# Substitutions in a nanobody designed against a Leptospira nucleotidyltransferase domain protein

The target is a nucleotidyltransferase domain protein from Leptospira.

Target sequence: MFPLSKNQILTQLKDDKAILSHFGVAQIGLFGSFVRDESNENSDIDILVEFLPEQKTFRNYMDLKIYLEDSFHRKIDLVIKDSLKVRIKDQILSEAVYAA

Starting nanobody, numbered sequentially along the chain: EVQLQASGGGLVQAGGSLRLSCAASRSLSSFLIMGWYRQAPGKQRELVASITLKGLLVYPDSVKGRFAISRDNAENTVYLQMNSLKPEDTAVYYCNTRDFRLRNFWGQGTQVTVSS

All structures and binding outcomes described here are computed predictions, and none has been measured.

## Trial 1: Leu102Thr

Leu102, in the binder's CDR3 loop, rests against the target's Leu4, Gln8, Gln12 and Phe72. Replacing it with threonine is strongly disfavored by the calculation, and leucine stays.

The variant cannot be placed reliably on the target, so its contacts are unknown. Threonine is shorter and more polar, and probably covers the nonpolar surface of Leu4 and Phe72 poorly.

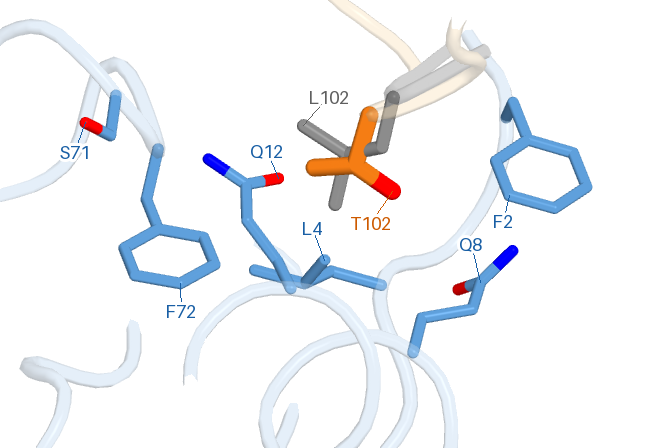
Leu102Thr, with the old side chain in gray, the new one in orange, and target Phe2, Leu4, Gln8, Gln12, Ser71 and Phe72 in blue. The close-ups each come from a single predicted structure, whose polar contacts are dashed; the text goes by what most predictions agree on, which may be fewer bonds.

## Trial 2: Lys54His

The binder's Lys54, in CDR2, lies against target Asp70. The calculation is essentially indifferent to histidine here, so the parent sequence, the best design so far, keeps lysine.

His54 stays against Asp70 and forms a hydrogen bond to it, while binder Arg98 loses its hydrogen bond to target Tyr67. The changes may offset each other, or neither may matter much.

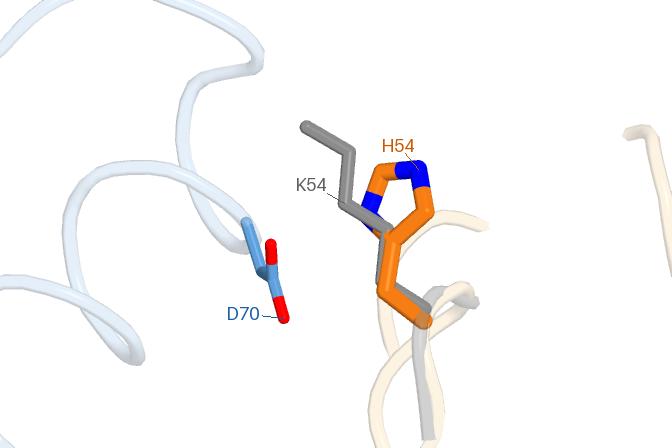
Lys54His beside target Asp70.

## Trial 3: Leu102Ala

Alanine now replaces the CDR3 leucine that touches target Leu4, Gln8, Gln12 and Phe72. The calculation strongly disfavors the substitution, and it is dropped.

Again, no dependable model of the complex emerges. Alanine is nonpolar, so threonine's polarity cannot explain both results. The likelier common cause is the loss of leucine's reach and hydrophobic bulk.

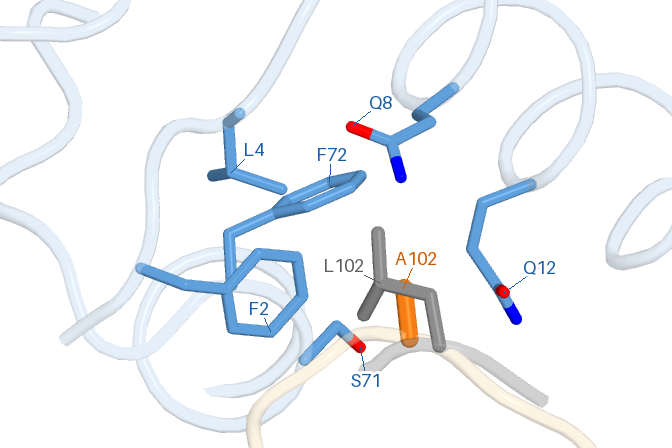
Leu102Ala with target Phe2, Leu4, Gln8, Gln12, Ser71 and Phe72.

## Trial 4: Arg101Ser

Arg101, in CDR3, leans on target Phe2. Serine in its place is neither favored nor disfavored, and arginine remains.

Ser101 gives up the Phe2 contact, and its backbone forms a hydrogen bond to target Gln8. Binder Val58 also loses contact with target Phe23, and binder Arg98 loses its bond to target Tyr67. Position 101 appears far more tolerant of a small side chain than position 102.

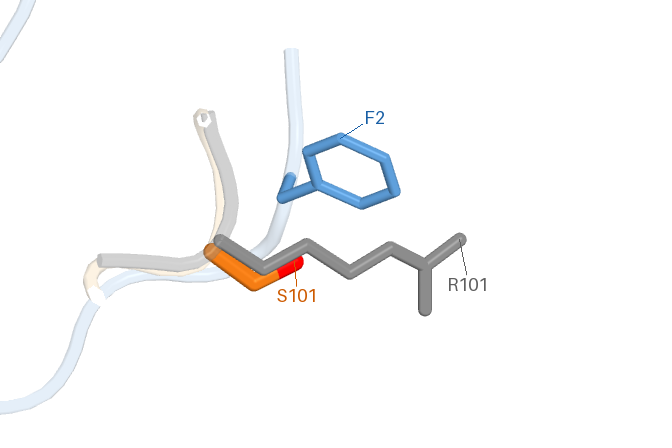
Arg101Ser next to target Phe2.

## Trial 5: Leu32Ile

Leu32, in CDR1, contacts target His73. Its isomer isoleucine is disfavored by the calculation, leaving the parent sequence as it is.

The predicted complex is too uncertain to show new contacts. Isoleucine matches leucine in size but branches closer to the backbone, which suggests that shape matters here.

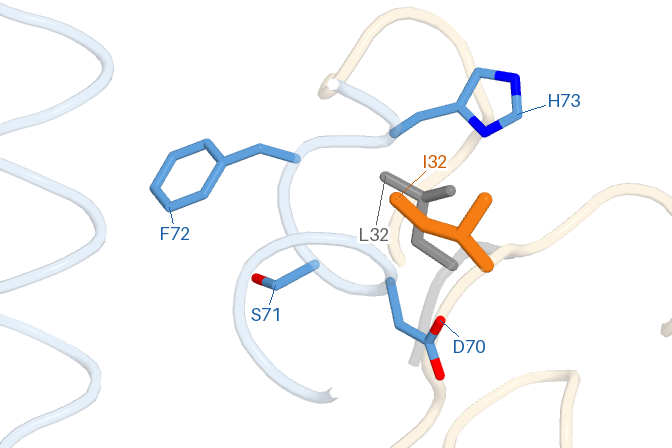
Leu32Ile with target Asp70, Ser71, Phe72 and His73.

## Trial 6: Tyr59Ile

The backbone of Tyr59, in CDR2, forms a hydrogen bond to target His22. The calculation favors isoleucine here, and Tyr59Ile enters the parent sequence.

Ile59 only grazes His22, and the hydrogen bond is gone. The contacts do not explain the gain.

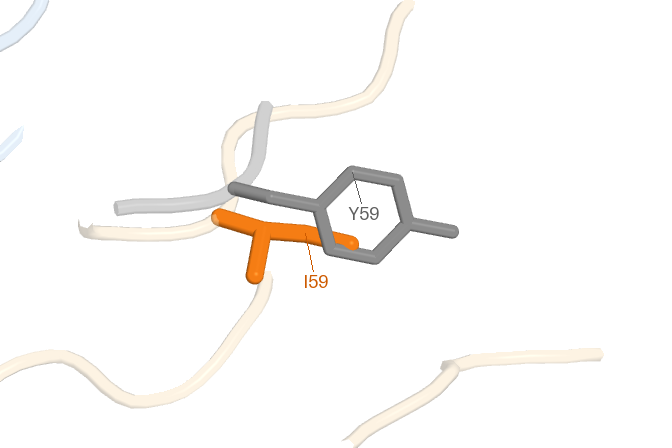
Tyr59Ile, with no target residue near enough to be drawn.

## Trial 7: Ile33Thr, Leu56Phe and Arg101Tyr

Threonine replaces Ile33 in CDR1, which touches target Tyr67 and Ser71. Phenylalanine replaces Leu56 in CDR2, which touches target Ile66 and Tyr67. Tyrosine replaces Arg101 in CDR3, which by now only brushes target Phe2 and Gln8. The combination is favored by the calculation, and all three are carried forward.

Phe56 keeps leucine's partners and also reaches target Phe23 and Asp63. Tyr101 settles against Phe2, Thr33 retains only Ser71, and binder Leu102 loses its packing and backbone hydrogen bond with target Gln12. Broad aromatic rings plausibly suit these largely nonpolar patches, but no single substitution can be given the credit.

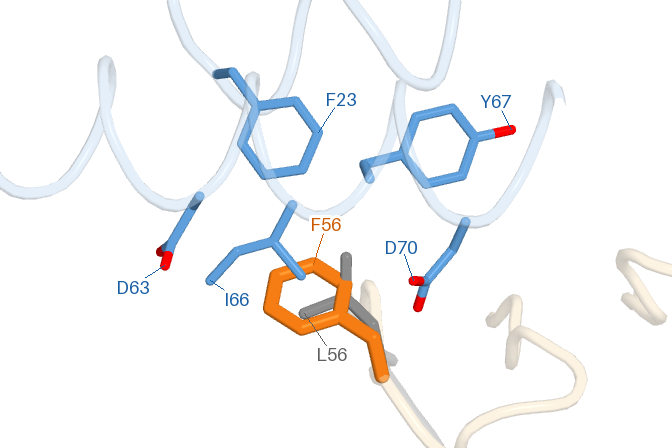
Leu56Phe with target Phe23, Asp63, Ile66, Tyr67 and Asp70.

## Trial 8: Ser50Val

Ser50, in CDR2, makes only glancing contact with target Ile19. Valine is favored by the calculation and joins the parent sequence.

Val50 lightly touches Ile19 and target Tyr67, and binder Leu102 gains packing against target Gln8. A small nonpolar side chain may suit these hydrophobic neighbors better than a hydroxyl, which is costly to shield from water. With such faint contacts, that explanation is tentative.

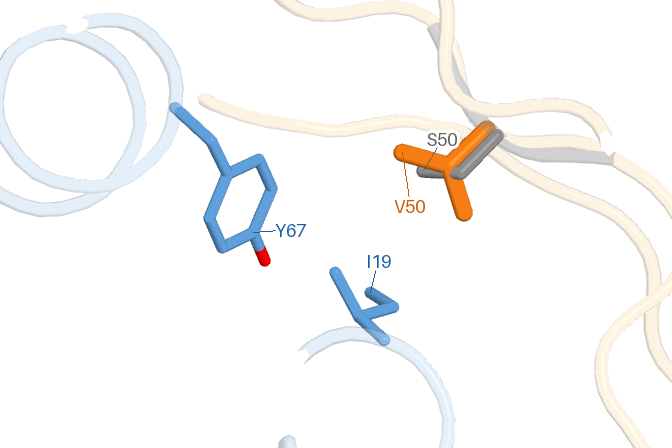
Ser50Val near target Ile19 and Tyr67.

## Trial 9: Phe100Tyr

Phe100, in CDR3, sits against target His73, and tyrosine adds a hydroxyl to its ring. The calculation finds little to choose between them, so phenylalanine stays.

Tyr100 keeps His73 and also meets target Phe2. The shared ring probably does the useful work, and an added contact need not improve a design.

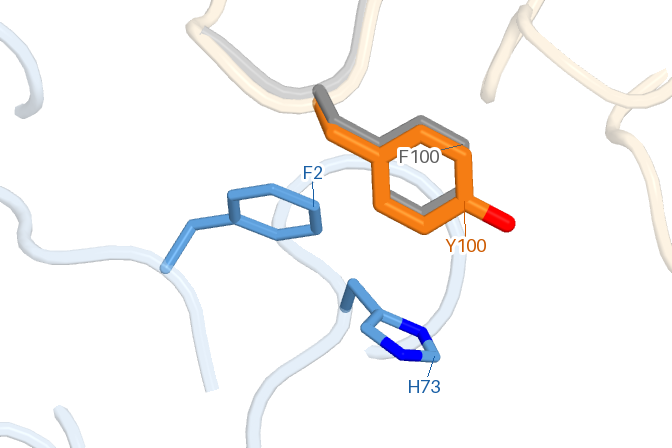
Phe100Tyr with target Phe2 and His73.

## Trial 10: Arg98Pro

Arg98, in CDR3, forms a salt bridge with target Asp16, lies along target Gln12, and donates hydrogen bonds to Gln12 and target Tyr67. Proline here is strongly disfavored by the calculation and is not kept.

Pro98 makes only a backbone hydrogen bond to Gln12. Binder Leu32 and Phe100 come away from target His73, and binder Thr33 from target Ser71, although binder Tyr101 gains a hydrogen bond to the backbone of target Phe2. Proline removes the positive charge and also restricts the backbone, so both the missing salt bridge and a reshaped loop may contribute.

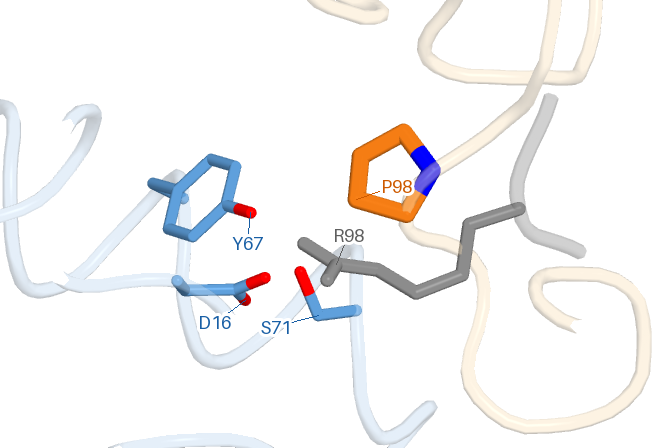
Arg98Pro, with the old binder laid onto the new pose, near target Asp16, Tyr67 and Ser71.

## Trial 11: Thr33Ile, Lys54Gly and Tyr101Asp

Binder Thr33, which touches target Ser71, reverts to isoleucine. Binder Lys54, against target Asp70, becomes glycine. Binder Tyr101, which contacts target Phe2 and bonds through its backbone to target Gln8, becomes aspartate. The calculation disfavors the set, and none is retained.

Ile33 regains target Tyr67, but Gly54 scarcely reaches Asp70 and Asp101 keeps only the backbone bond. Binder Arg98 also loses its hydrogen bond to Tyr67. Reduced contact with Asp70 and Phe2 is a plausible cause, though the substitutions cannot be judged separately.

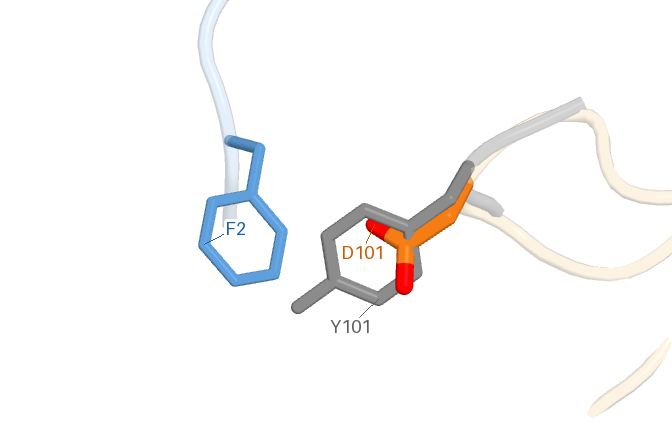
Tyr101Asp beside target Phe2.

## Trial 12: Val58Phe

Val58, in CDR2, nestles against target Ile19, His22 and Phe23. Enlarging it to phenylalanine is strongly disfavored by the calculation, so valine remains.

Phe58 touches His22 and Phe23 but loses Ile19, while binder Pro60 comes into contact with His22. The ring is probably too large to sit where valine does, and may shift the binder along this helical surface.

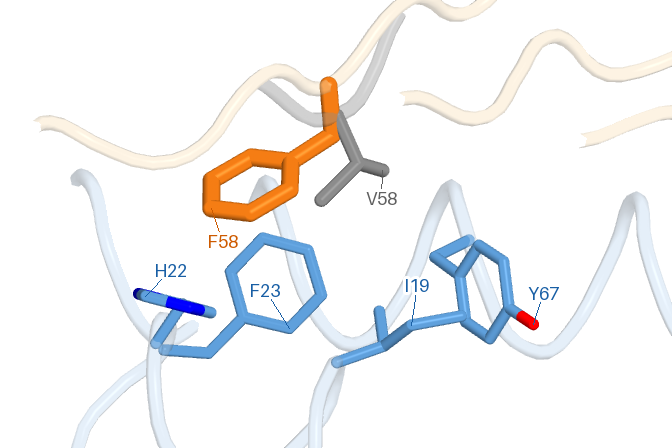
Val58Phe with target Ile19, His22, Phe23 and Tyr67.

## Trial 13: Leu32Tyr

In the current parent sequence, Leu32 of CDR1 spans target Ser71, Phe72 and His73. The calculation disfavors tyrosine in its place, and leucine is kept.

Tyr32 holds Ser71 and His73 but loses Phe72, and binder Phe100 parts from His73. Binder Lys64 also ends up near target Arg59, where the like charges may repel. Together with trial 5, this suggests that leucine's shape fits better than either earlier branching or a bulky ring.

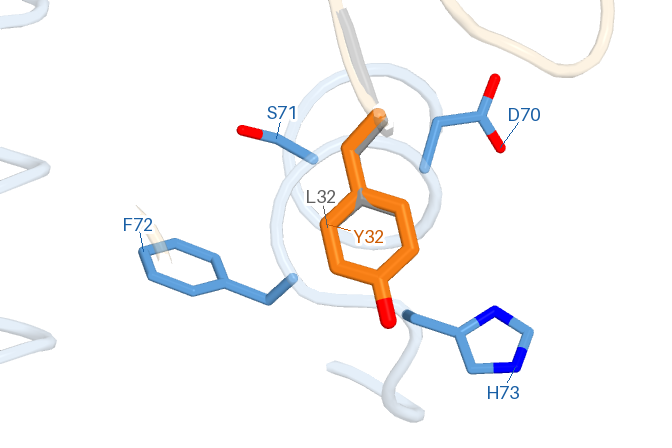
Leu32Tyr with target Asp70, Ser71, Phe72 and His73.

## Trial 14: Asn104Ser

Asn104, in CDR3, forms a hydrogen bond to target Gln12. Shortening it to serine is about neutral in the calculation, and the parent sequence is unchanged.

Ser104 has no lasting contact with the target, and binder Arg98 loses its hydrogen bonds to target Gln12 and Tyr67. These bonds seem to contribute little, perhaps because water can satisfy the same polar groups.

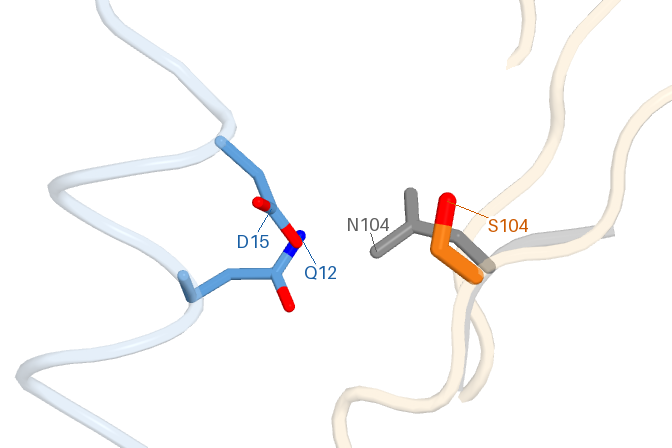
Asn104Ser near target Gln12 and Asp15.

## Trial 15: Thr33Gly, Leu57Ile and Val58Ile

Glycine replaces binder Thr33, which touches target Ser71. In CDR2, isoleucine replaces both Leu57, which has no consistent target partner, and Val58, which contacts target Ile19, His22 and Phe23. Together they are disfavored by the calculation, and all are dropped.

Neither Gly33 nor Ile57 engages the target steadily, and Ile58 trades Ile19 for target Tyr67. Losing Ile19 echoes trial 12 and may again reflect excess size, but the missing Ser71 contact or a change within the binder could also be responsible.

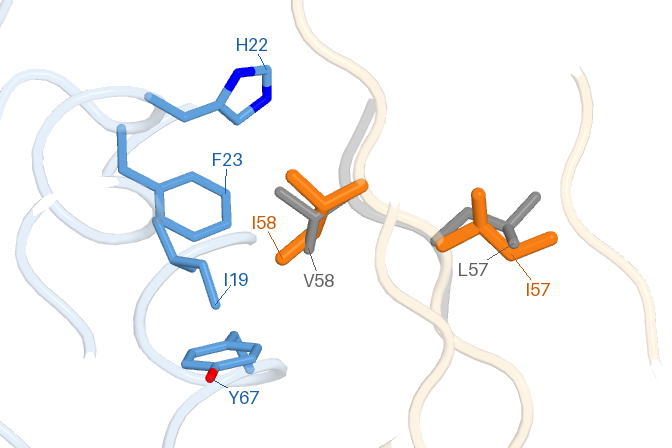
Val58Ile and Leu57Ile with target Ile19, His22, Phe23 and Tyr67.

## Trial 16: Thr33Pro

Thr33, the CDR1 residue against target Ser71, now changes alone, to proline. The calculation disfavors this substitution, and threonine stays.

Pro33 still touches Ser71, so the contacts do not account for the result. Proline lacks a backbone NH and adopts a narrow range of conformations, which may disturb the end of CDR1.

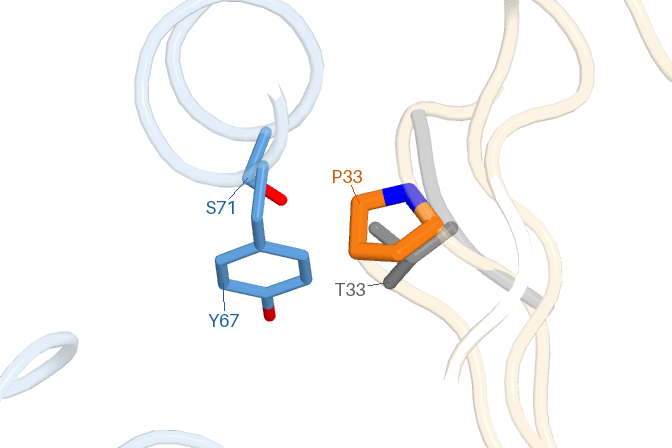
Thr33Pro near target Tyr67 and Ser71.

## The final design

The best design is the parent sequence reached in trial 8, carrying Ile33Thr, Ser50Val, Leu56Phe, Tyr59Ile and Arg101Tyr. The calculation strongly favors it over the starting nanobody, and its interface is predicted with confidence.

Final sequence: EVQLQASGGGLVQAGGSLRLSCAASRSLSSFLTMGWYRQAPGKQRELVAVITLKGFLVIPDSVKGRFAISRDNAENTVYLQMNSLKPEDTAVYYCNTRDFYLRNFWGQGTQVTVSS

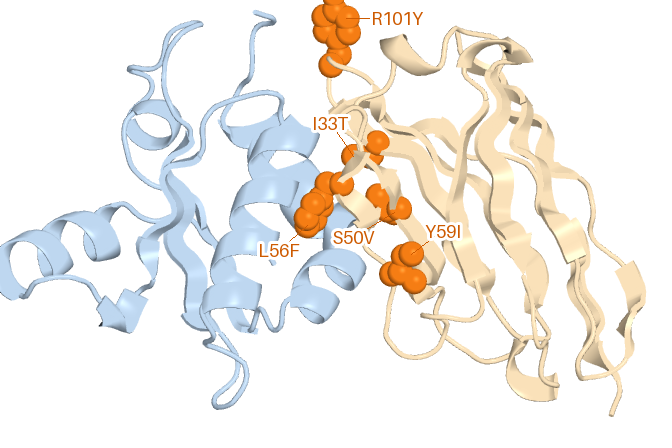
The whole final complex, with the target in pale blue, the binder in pale orange, and side chains that differ from the start as orange spheres.

## What this target wants from a binder

In CDR3, the predictions favor a leucine-sized hydrophobic side chain at 102, against target Leu4 and Phe72. They also favor arginine at 98, opposite target Asp16, although proline is the only alternative tested. Either phenylalanine or tyrosine serves at 100, against target His73. In CDR1, they favor leucine at 32, across target Ser71 to His73.

In CDR2, the predictions favor compact valines at 50 and 58, near target Ile19, and isoleucine at 59 for reasons the contacts do not reveal. Lysine and histidine do about equally well at 54, beside target Asp70. Phenylalanine at 56, reaching target Phe23, Ile66 and Tyr67, is favored as part of a set with binder Thr33 and Tyr101. Binder Leu47 and Thr52 also sit in the interface but are never varied.

The predictions argue against shrinking binder residue 102, placing a bulky ring at 32 or 58, using isoleucine at 32, or putting proline at 33 or 98. Overall, they appear to favor well-fitted nonpolar side chains more than individual hydrogen bonds to target Gln12 and Tyr67.